Engineer: The target is a GFA family protein from Gammaproteobacteria, with the sequence MKPRHKGSCLCGKVHYEITGECQSLYLCHCHRCQKGSGSVHGANLFAQDASLTWIQGAASVTTYHHPGTLHVRSFCRHCGSALPSVDDRSGWVTVPAGSLDTPVPISVTAKIFTASRGEWVKSADEAPSFDALPQSEGQ

The starting nanobody, numbered sequentially along its chain, is QVQLQESGGGLVEAGGSLRLSCLGSGLVDRLSFTGWFRQAPGKEREFVASIVRSSGRLNYADSVKGRFTISRDNAKNTVYLQMSSLKPEDTAVYYCAGYIEATREVWGQGTQVTVSS

Modelled complex:
Amino acid sequence: MKPRHKGSCLCGKVHYEITGECQSLYLCHCHRCQKGSGSVHGANLFAQDASLTWIQGAASVTTYHHPGTLHVRSFCRHCGSALPSVDDRSGWVTVPAGSLDTPVPISVTAKIFTASRGEWVKSADEAPSFDALPQSEGQ
Amino acid sequence: QVQLQESGGGLVEAGGSLRLSCLGSGLVDRLSFTGWFRQAPGKEREFVASIVRSSGRLNYADSVKGRFTISRDNAKNTVYLQMSSLKPEDTAVYYCAGYIEATREVWGQGTQVTVSS
């Protein structure tokens, strides 16, 4: 039996299901993924020959095809949450890992395009960590 | 690193045939698919045909279905586009393209196909 993975957008209007195995999870630092996430990298699951089903809210999904490239990005038009894309030409389903409601099924395969990483990120591990919001520390 | 190089373009009369070749070099096993795209002057680049590496599944744009055939020769790292019943509307620069591990595309330099009436 093929594994099933479920996810949704923040506002709850879109729900999806992926049926099939995921082969890789990349943390991609390229400029396309930075622009798409508004962050340091995208977290992209790739599933070859898997199927994507829109359980709810398919009409609320917007898909952007970046001109001159094969890059595709899908999102909820109401809340902006990243959502899966299917490319029938390649046979890949691309899943934003953060959009999943079920467990992320595999470990990170690699960090890629790290040469494009934003300068502001290079010292991130040096920043203080807090379990929740920072607390007053007498500073 | 993957490089793609097209060949076989040229001038052909309407109704004629032409075979394009796409030679892959480097780490070609990392391509998830190989396909053909074309761009006519003043138009956006459009999909023509592809073959998925893992399954061998073929895909064709509606405008070429029944006239074009994509195939591959893995021993030569070459993907072919056999074009027949060519129309003036098929005139374009034809690009070979592939997707590296579903993360980034790679393109060839392009080969001109001109179909005269």
């Amino acid at each position: 039996m093929k594994p099933r993975h479920k996810g949704s957008c923040l506002c709850g209007k879109v729900h999806y299901e992926i049926t099939g195995e995921c082969q890789s999870l990349y943390l991609c630092h390229c400029h396309r993924c930075q622009k798409g996430s508004g962050s340091v990298h995208g977290a992209n699951l790739f599933a070859q020959d898997a199927s994507l089903t829109w359980i709810q809210g398919a009409a609320s999904v917007t898909t952007y095809h970046h001109p001159g490239t094969l890059h595709v990005r899908s999102f909820c038009r109401h809340c902006g949450s990243a959502l899966p894309s299917v490319d029938d030409r390649s046979g890949w389903v691309t899943v934003p890992a953060g959009s999943l409601d079920t467990p992320v099924p595999i470990s990170v395969t690699a960090k890629i395009f790290t040469a494009s990483r934003g300068e502001w990120v290079k010292s991130a591990d040096e920043a203080p960590s807090f379990d929740a919001l920072p607390q007053s520390e007498g500073q | 690193q993957v490089q793609l190089q097209e060949s076989g373009g040229g001038l052909v009369e309407a109704g004629g045939s032409l075979r394009l070749s796409c030679l892959g070099s480097g780490l070609v096993d990392r391509l998830s698919f190989t396909g053909w795209f074309r761009q006519a002057p003043g138009k956006e680049r459009e999909f023509v045909a592809s073959i998925v590496r893992s399954s061998g599944r073929l895909n064709y744009a509606d405008s070429v279905k029944g006239r074009f055939t994509i195939s591959r020769d893995n021993a030569k790292n070459t993907v072919y586009l056999q074009m027949s019943s060519l129309k003036p509307e098929d005139t374009a620069v034809y690009y070979c393209a592939g997707y590296i591990e579903a993360t980034r595309e790679v393109w060839g330099q392009g080969t001109q196909v001109t179909v005269s009436s």

Analyst: All the structures and changes in binding here are predicted, not measured.

Engineer: Does histidine in place of the binder's Phe33 improve predicted binding?

Analyst: No, it is a predicted regression. Phe33, in CDR1, rests against the target's Leu70, Arg89 and Ser90, while the histidine variant has no reliable pose. A smaller, more polar ring probably suits that patch less well. The starting design remains the template, the best so far, on which each variant is built.

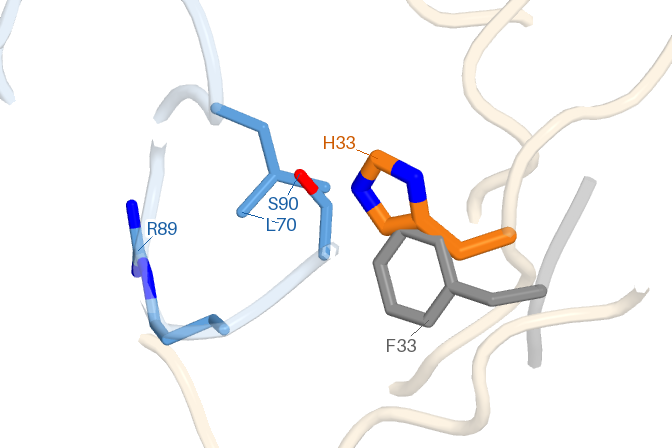
Histidine in place of Phe33 near the target's Leu70, Arg89 and Ser90, with the old side chain gray, the new one orange and target residues blue. The close-ups each come from a single predicted structure, whose polar contacts are dashed; only those that persist from model to model count as bonds in the text.

Engineer: Judge serine in place of Ala102, in CDR3: does predicted binding drop?

Analyst: Yes, it drops. Both residues touch the target's Phe46 and Trp92, but serine brings a hydroxyl to this aromatic surface without gaining a hydrogen bond to the target, a likely cost. The binder's Arg104 also loses its packing against the target's Arg32. Alanine stays.

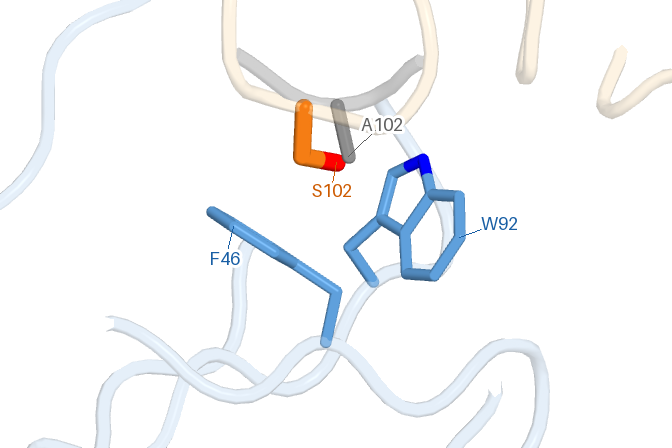
Serine in place of Ala102 beside the target's Phe46 and Trp92.

Engineer: What happens with arginine in place of Ser54 and leucine in place of Tyr99?

Analyst: Predicted binding improves, and this becomes the template. Position 54, in CDR2, only grazes the target's Gln48 and Asp49 either way. In CDR3, Leu99 still packs against the target's Leu70, a natural hydrophobic pairing, though tyrosine's hydrogen bond to that backbone is gone. Elsewhere, the binder's Arg57 gains a hydrogen bond to the target's Asp88 backbone, and its Arg104 leaves the like-charged target Arg32. Neither substitution can take the credit alone.

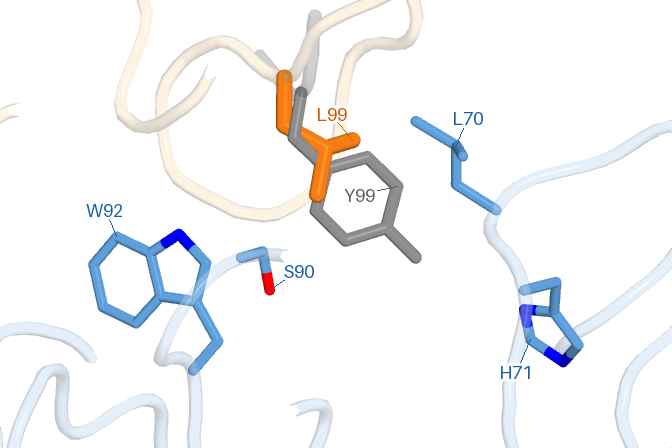
Leucine in place of Tyr99 among the target's Leu70, His71, Ser90 and Trp92.

Engineer: Summarise the consequence of tyrosine in place of Phe33.

Analyst: Reduced binding is predicted, so phenylalanine stays. Tyrosine keeps the same partners, but the binder's framework loosens: Phe37 lets go of the target's Arg89, and Trp107 of its Thr69 and Leu70. New packing by the binder's Thr103 does not make up for it. Together with histidine, this suggests the site prefers a wholly nonpolar ring.

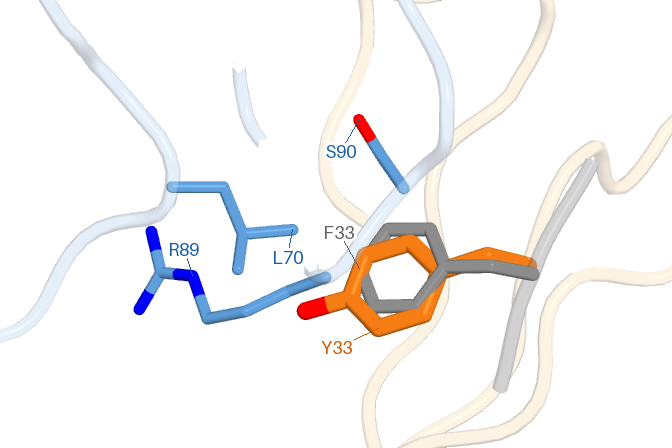
Tyrosine in place of Phe33 with the target's Leu70, Arg89 and Ser90.

Engineer: Is serine in place of Arg54, with arginine in place of Glu101, an improvement?

Analyst: No, the prediction is a regression, and neither is kept. The restored Ser54 hydrogen-bonds to the target's Asp49. In CDR3, however, Glu101 had a hydrogen bond to the target's Tyr26, and arginine merely brushes Tyr26 and Trp92. Losing that acceptor is a plausible cause, though the substitutions are not separated.

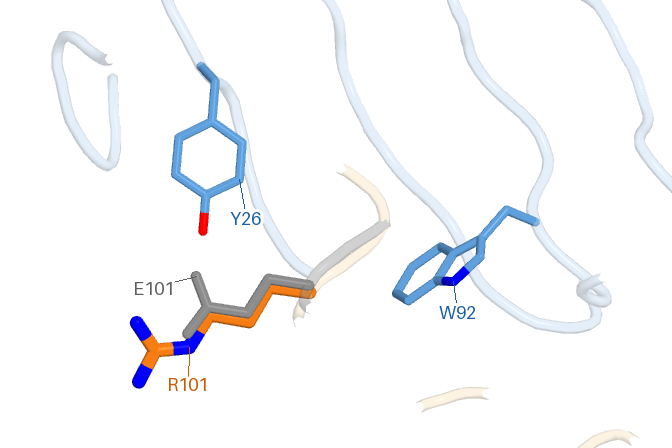
Arginine in place of Glu101 near the target's Tyr26 and Trp92.

Engineer: Judge glutamine in place of Ser50 with valine in place of Ala102: does binding drop?

Analyst: Yes, the predicted drop is large, and no dependable pose emerges. In the template, Ser50 of CDR2 hydrogen-bonds to the backbone of the target's Arg89, and Ala102 sits against its Phe46 and Trp92. Both replacements are bulkier, so either could crowd a close fit. The template stands.

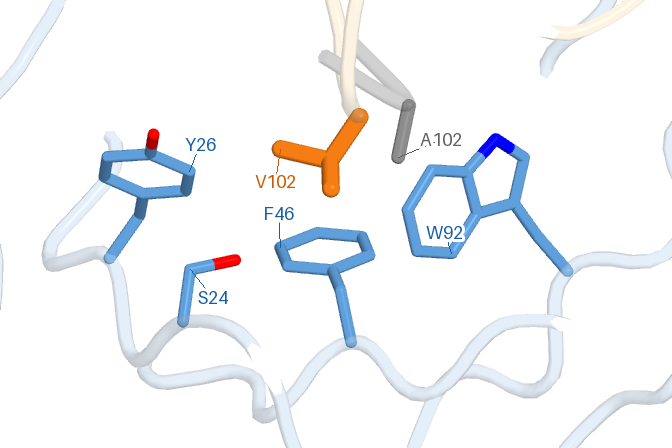
Valine in place of Ala102, laid onto the earlier design's pose, with the target's Ser24, Tyr26, Phe46 and Trp92.

Engineer: What happens if we go with proline in place of Glu101?

Analyst: Binding is predicted to get much weaker, so glutamate stays. Proline touches the target's Trp92 but cannot make the hydrogen bond to Tyr26. Next door, the binder's Ala102 loses the target's Trp92 and Thr103 loses Phe46, suggesting that proline's rigid backbone also reshapes CDR3.

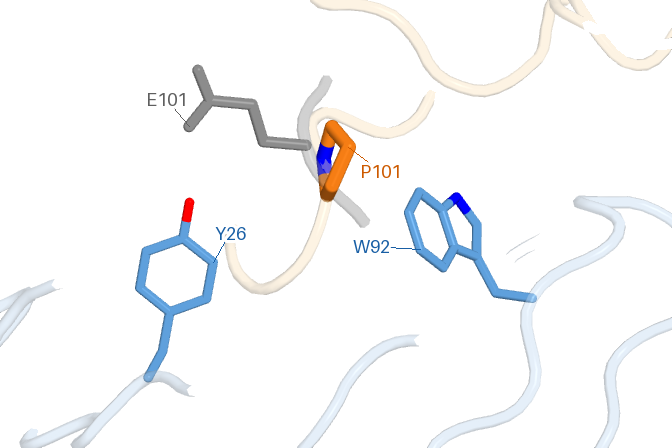
Proline in place of Glu101 beside the target's Tyr26 and Trp92.

Engineer: Summarise the effect of tyrosine in place of Phe33 plus aspartate in place of Ser50.

Analyst: Greatly reduced binding is predicted, with no trustworthy pose, and both are discarded. Tyrosine alone did less harm and still docked, so aspartate probably adds to the damage. Although the target's Arg89 is positive, Ser50 bonds to its backbone, where a carboxylate may be a poor substitute for a small hydroxyl.

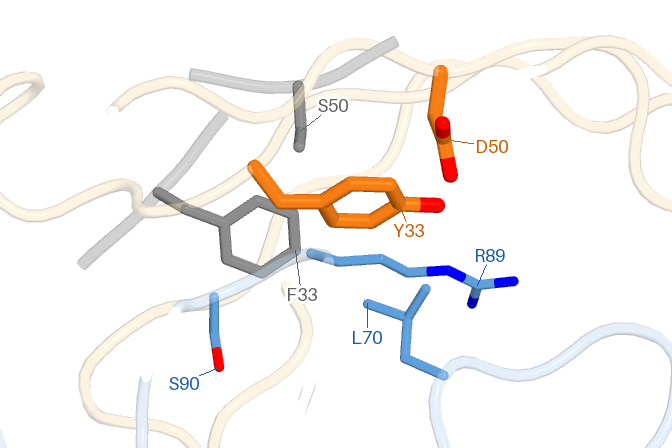
Tyrosine in place of Phe33 and aspartate in place of Ser50, with the target's Leu70, Arg89 and Ser90.

Engineer: Does lysine in place of Arg104 represent an improvement?

Analyst: Yes, a predicted improvement, and it joins the template. This CDR3 arginine had no stable contact, whereas lysine lies against the target's Phe113. The binder's Arg57 also gains a salt bridge with the target's Asp49, and Thr103 reaches Ile112, although Phe37 loses Arg89. The charge is unchanged, so the slimmer side chain may simply fit better.

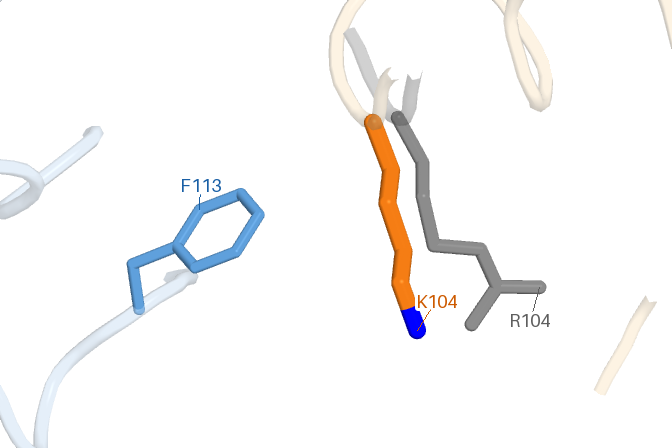
Lysine in place of Arg104 beside the target's Phe113.

Engineer: Judge arginine in place of Ser55 with phenylalanine in place of Glu101: does binding drop?

Analyst: Yes, steeply in the prediction, so neither carries forward. Ser55, in CDR2, hardly reached the target's Asp49, and arginine forms a salt bridge with it. Phe101 packs against the target's Tyr26 but cannot hydrogen-bond to it, and the binder's Ser32 loses its backbone bond to the target's Gln48. The new salt bridge apparently cannot offset those losses.

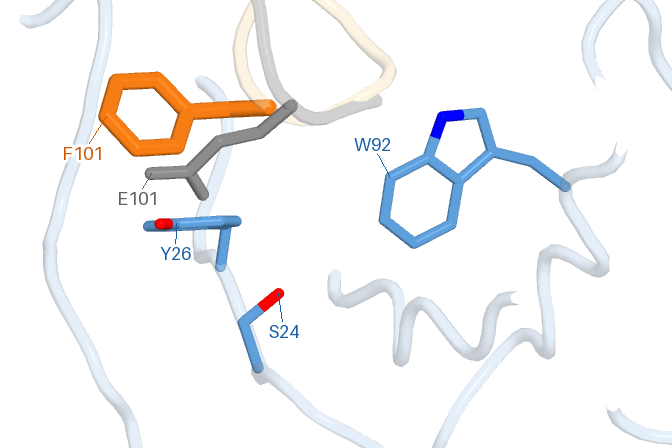
Phenylalanine in place of Glu101 near the target's Ser24, Tyr26 and Trp92.

Engineer: What happens with valine in place of Thr103?

Analyst: Nothing really; predicted binding is roughly unchanged, and so is the template. Valine has nearly threonine's shape, keeps the packing against the target's Phe46 and Ile112, and adds Tyr26. The hydroxyl at this CDR3 position appears dispensable.

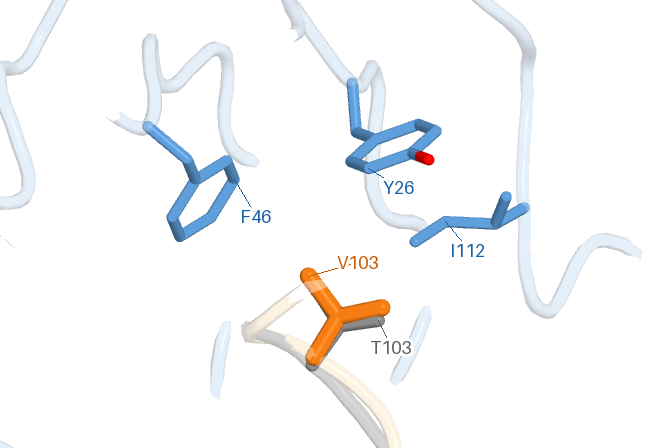
Valine in place of Thr103 with the target's Tyr26, Phe46 and Ile112.

Engineer: Summarise the consequence of tryptophan in place of Arg53.

Analyst: Essentially unaltered binding is predicted. Neither side chain at this CDR2 position makes lasting contact with the target, which probably explains why such different chemistry matters so little. The template keeps arginine.

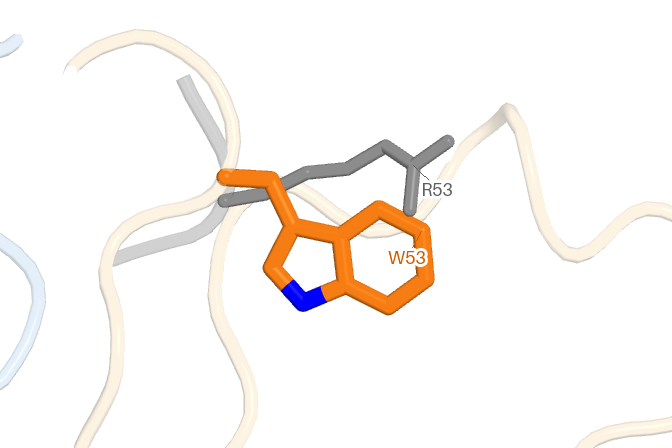
Tryptophan in place of Arg53, with no target residue close enough to be drawn.

Engineer: Is tyrosine in place of Arg57, with methionine in place of Glu105, an improvement?

Analyst: No, it is a large predicted regression with an uncertain pose, and both are dropped. Arg57, in CDR2, formed a salt bridge with the target's Asp49. Glu105, in CDR3, formed another with the target's Arg32, besides touching Thr69 and Leu70 and hydrogen-bonding to the Leu70 backbone. Neutral replacements can sustain neither bridge, though which loss matters more is unresolved.

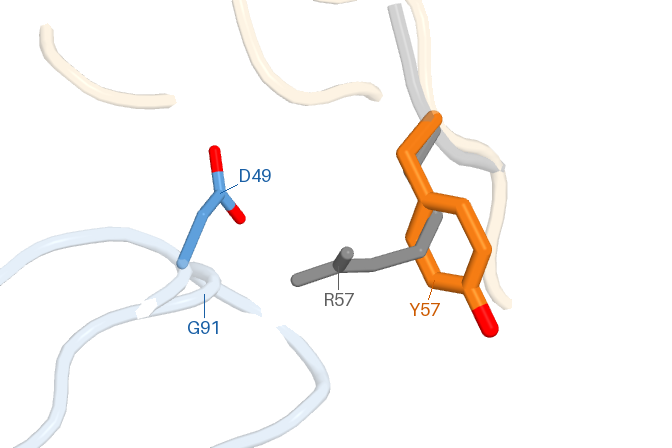
Tyrosine in place of Arg57, laid onto the earlier design's pose, near the target's Asp49 and Gly91.

Engineer: Judge arginine in place of the binder's Ser32 with glutamine in place of Thr103: does binding drop?

Analyst: Yes, it is predicted to drop sharply, so the template stands. Ser32, in CDR1, hydrogen-bonds to the target's Trp92 and, through its backbone, to Gln48; arginine retains only packing against Trp92. Gln103 keeps the target's Phe46 but loses Ile112, and the Arg57 salt bridge goes too. Both sites may need compact side chains.

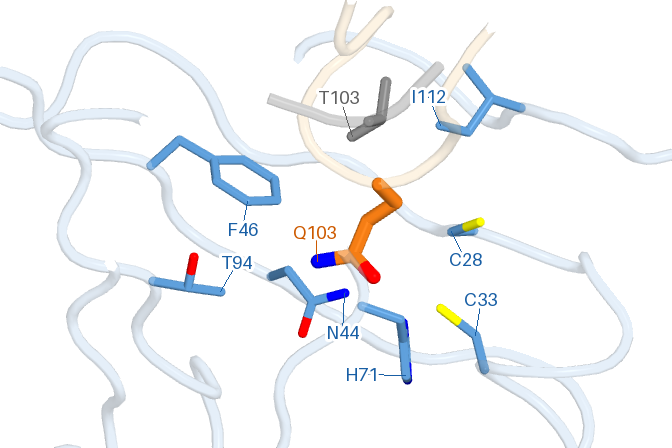
Glutamine in place of Thr103 among target residues including Phe46, His71 and Ile112.

Engineer: What happens with isoleucine in place of Val52 and valine in place of Thr103?

Analyst: Predicted binding improves, giving a new template. Ile52, in CDR2, touches the target's Ser90 as valine did, and Val103 keeps Phe46 and Ile112. The unchanged partners do not explain the gain. Since Val103 alone made no real difference, isoleucine's extra carbon may be filling space better, by itself or in combination.

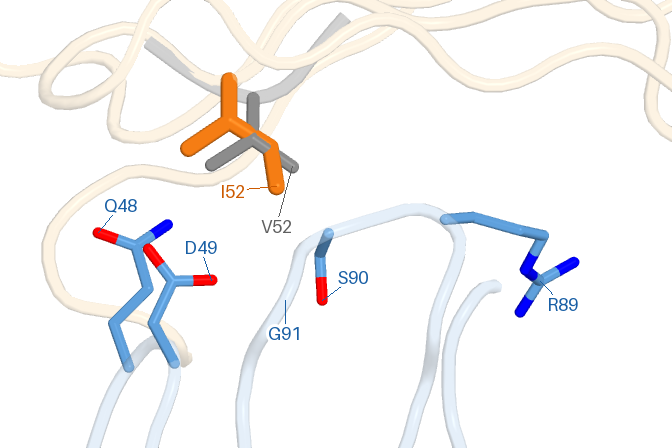
Isoleucine in place of Val52 near the target's Gln48, Asp49, Arg89, Ser90 and Gly91.

Engineer: Summarise the effect of arginine in place of Ser50 plus aspartate in place of Val103.

Analyst: Much reduced binding is predicted, without a credible pose, and neither is retained. Arginine puts a long, positive side chain where serine bonded to the backbone of the target's Arg89. Aspartate puts a charge where valine met the hydrophobic Phe46 and Ile112. Either could be responsible.

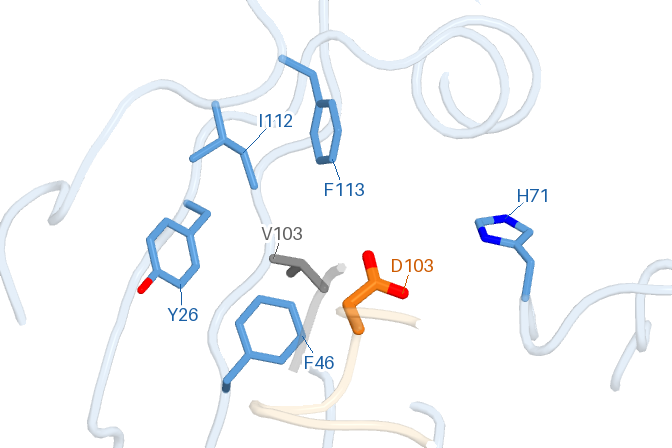
Aspartate in place of Val103 with the target's Tyr26, Phe46, His71, Ile112 and Phe113.

Engineer: Does lysine in place of Gly98, with leucine in place of Glu101, represent an improvement?

Analyst: No, a large regression is predicted, leaving the template as it is. Gly98, in CDR3, skimmed the target's Leu70, and lysine finds no steady partner. Leu101 touches the target's Tyr26 without the hydrogen bond, which every replacement for Glu101 has lost. The binder's Ser32 also loses its hold on the target's Gln48 and Trp92, so the disturbance seems to spread to CDR1.

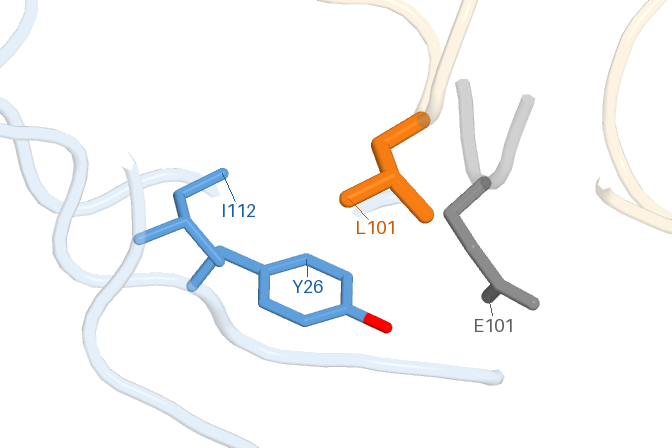
Leucine in place of Glu101 beside the target's Tyr26 and Ile112.

Engineer: Judge phenylalanine in place of Ile52 with glycine in place of Leu99: does binding drop?

Analyst: Yes, heavily in the prediction, with no convincing pose, so neither is kept. Phenylalanine may be too large for isoleucine's spot against the target's Ser90, while glycine removes the side chain that met Leu70. Their separate effects are unknown.

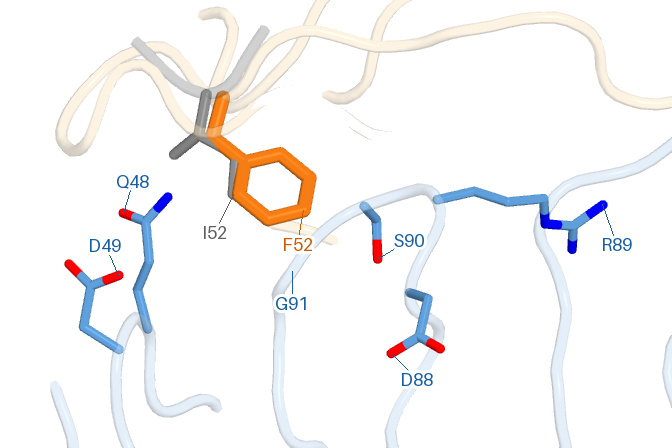
Phenylalanine in place of Ile52 near the target's Gln48, Asp49 and the stretch from Asp88 to Gly91.

Engineer: Which design is best overall?

Analyst: The one carrying Ile52, Arg54, Leu99, Val103 and Lys104. It is predicted to bind far better than the start, with moderate confidence in the modelled interface. Its sequence is QVQLQESGGGLVEAGGSLRLSCLGSGLVDRLSFTGWFRQAPGKEREFVASIIRRSGRLNYADSVKGRFTISRDNAKNTVYLQMSSLKPEDTAVYYCAGLIEAVKEVWGQGTQVTVSS

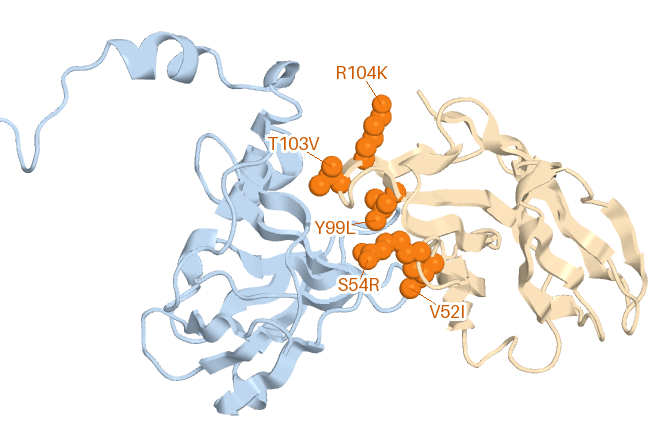
The whole final complex, with the target pale blue, the binder pale orange and side chains that differ from the start as orange spheres.

Engineer: What does this target want from a binder?

Analyst: The predictions favor nonpolar cover for the target's Leu70 and the stretch at Arg89 and Ser90, supplied by the binder's Phe33, Ile52 and Leu99 along with framework Phe37, Phe47 and Trp107. Against the target's Phe46, Trp92 and Ile112, they favor compact residues: alanine at 102 and valine or threonine at 103. At 104, lysine beside the target's Phe113 is preferred to arginine.

They also favor keeping the polar anchors: the binder's Glu101 to the target's Tyr26, Ser32 to Gln48 and Trp92, Ser50 and Asn59 to the backbones of Arg89 and Asp88, and the salt bridges from Arg57 to Asp49 and Glu105 to Arg32. Several of these were changed only in pairs, and Asn59 not at all, so their individual weight is uncertain.

The predictions argue against polar rings at 33, a hydroxyl at 102 and proline at 101. More tentatively, they disfavor any other replacement of Glu101, and bulk or charge at 32, 50 and 103.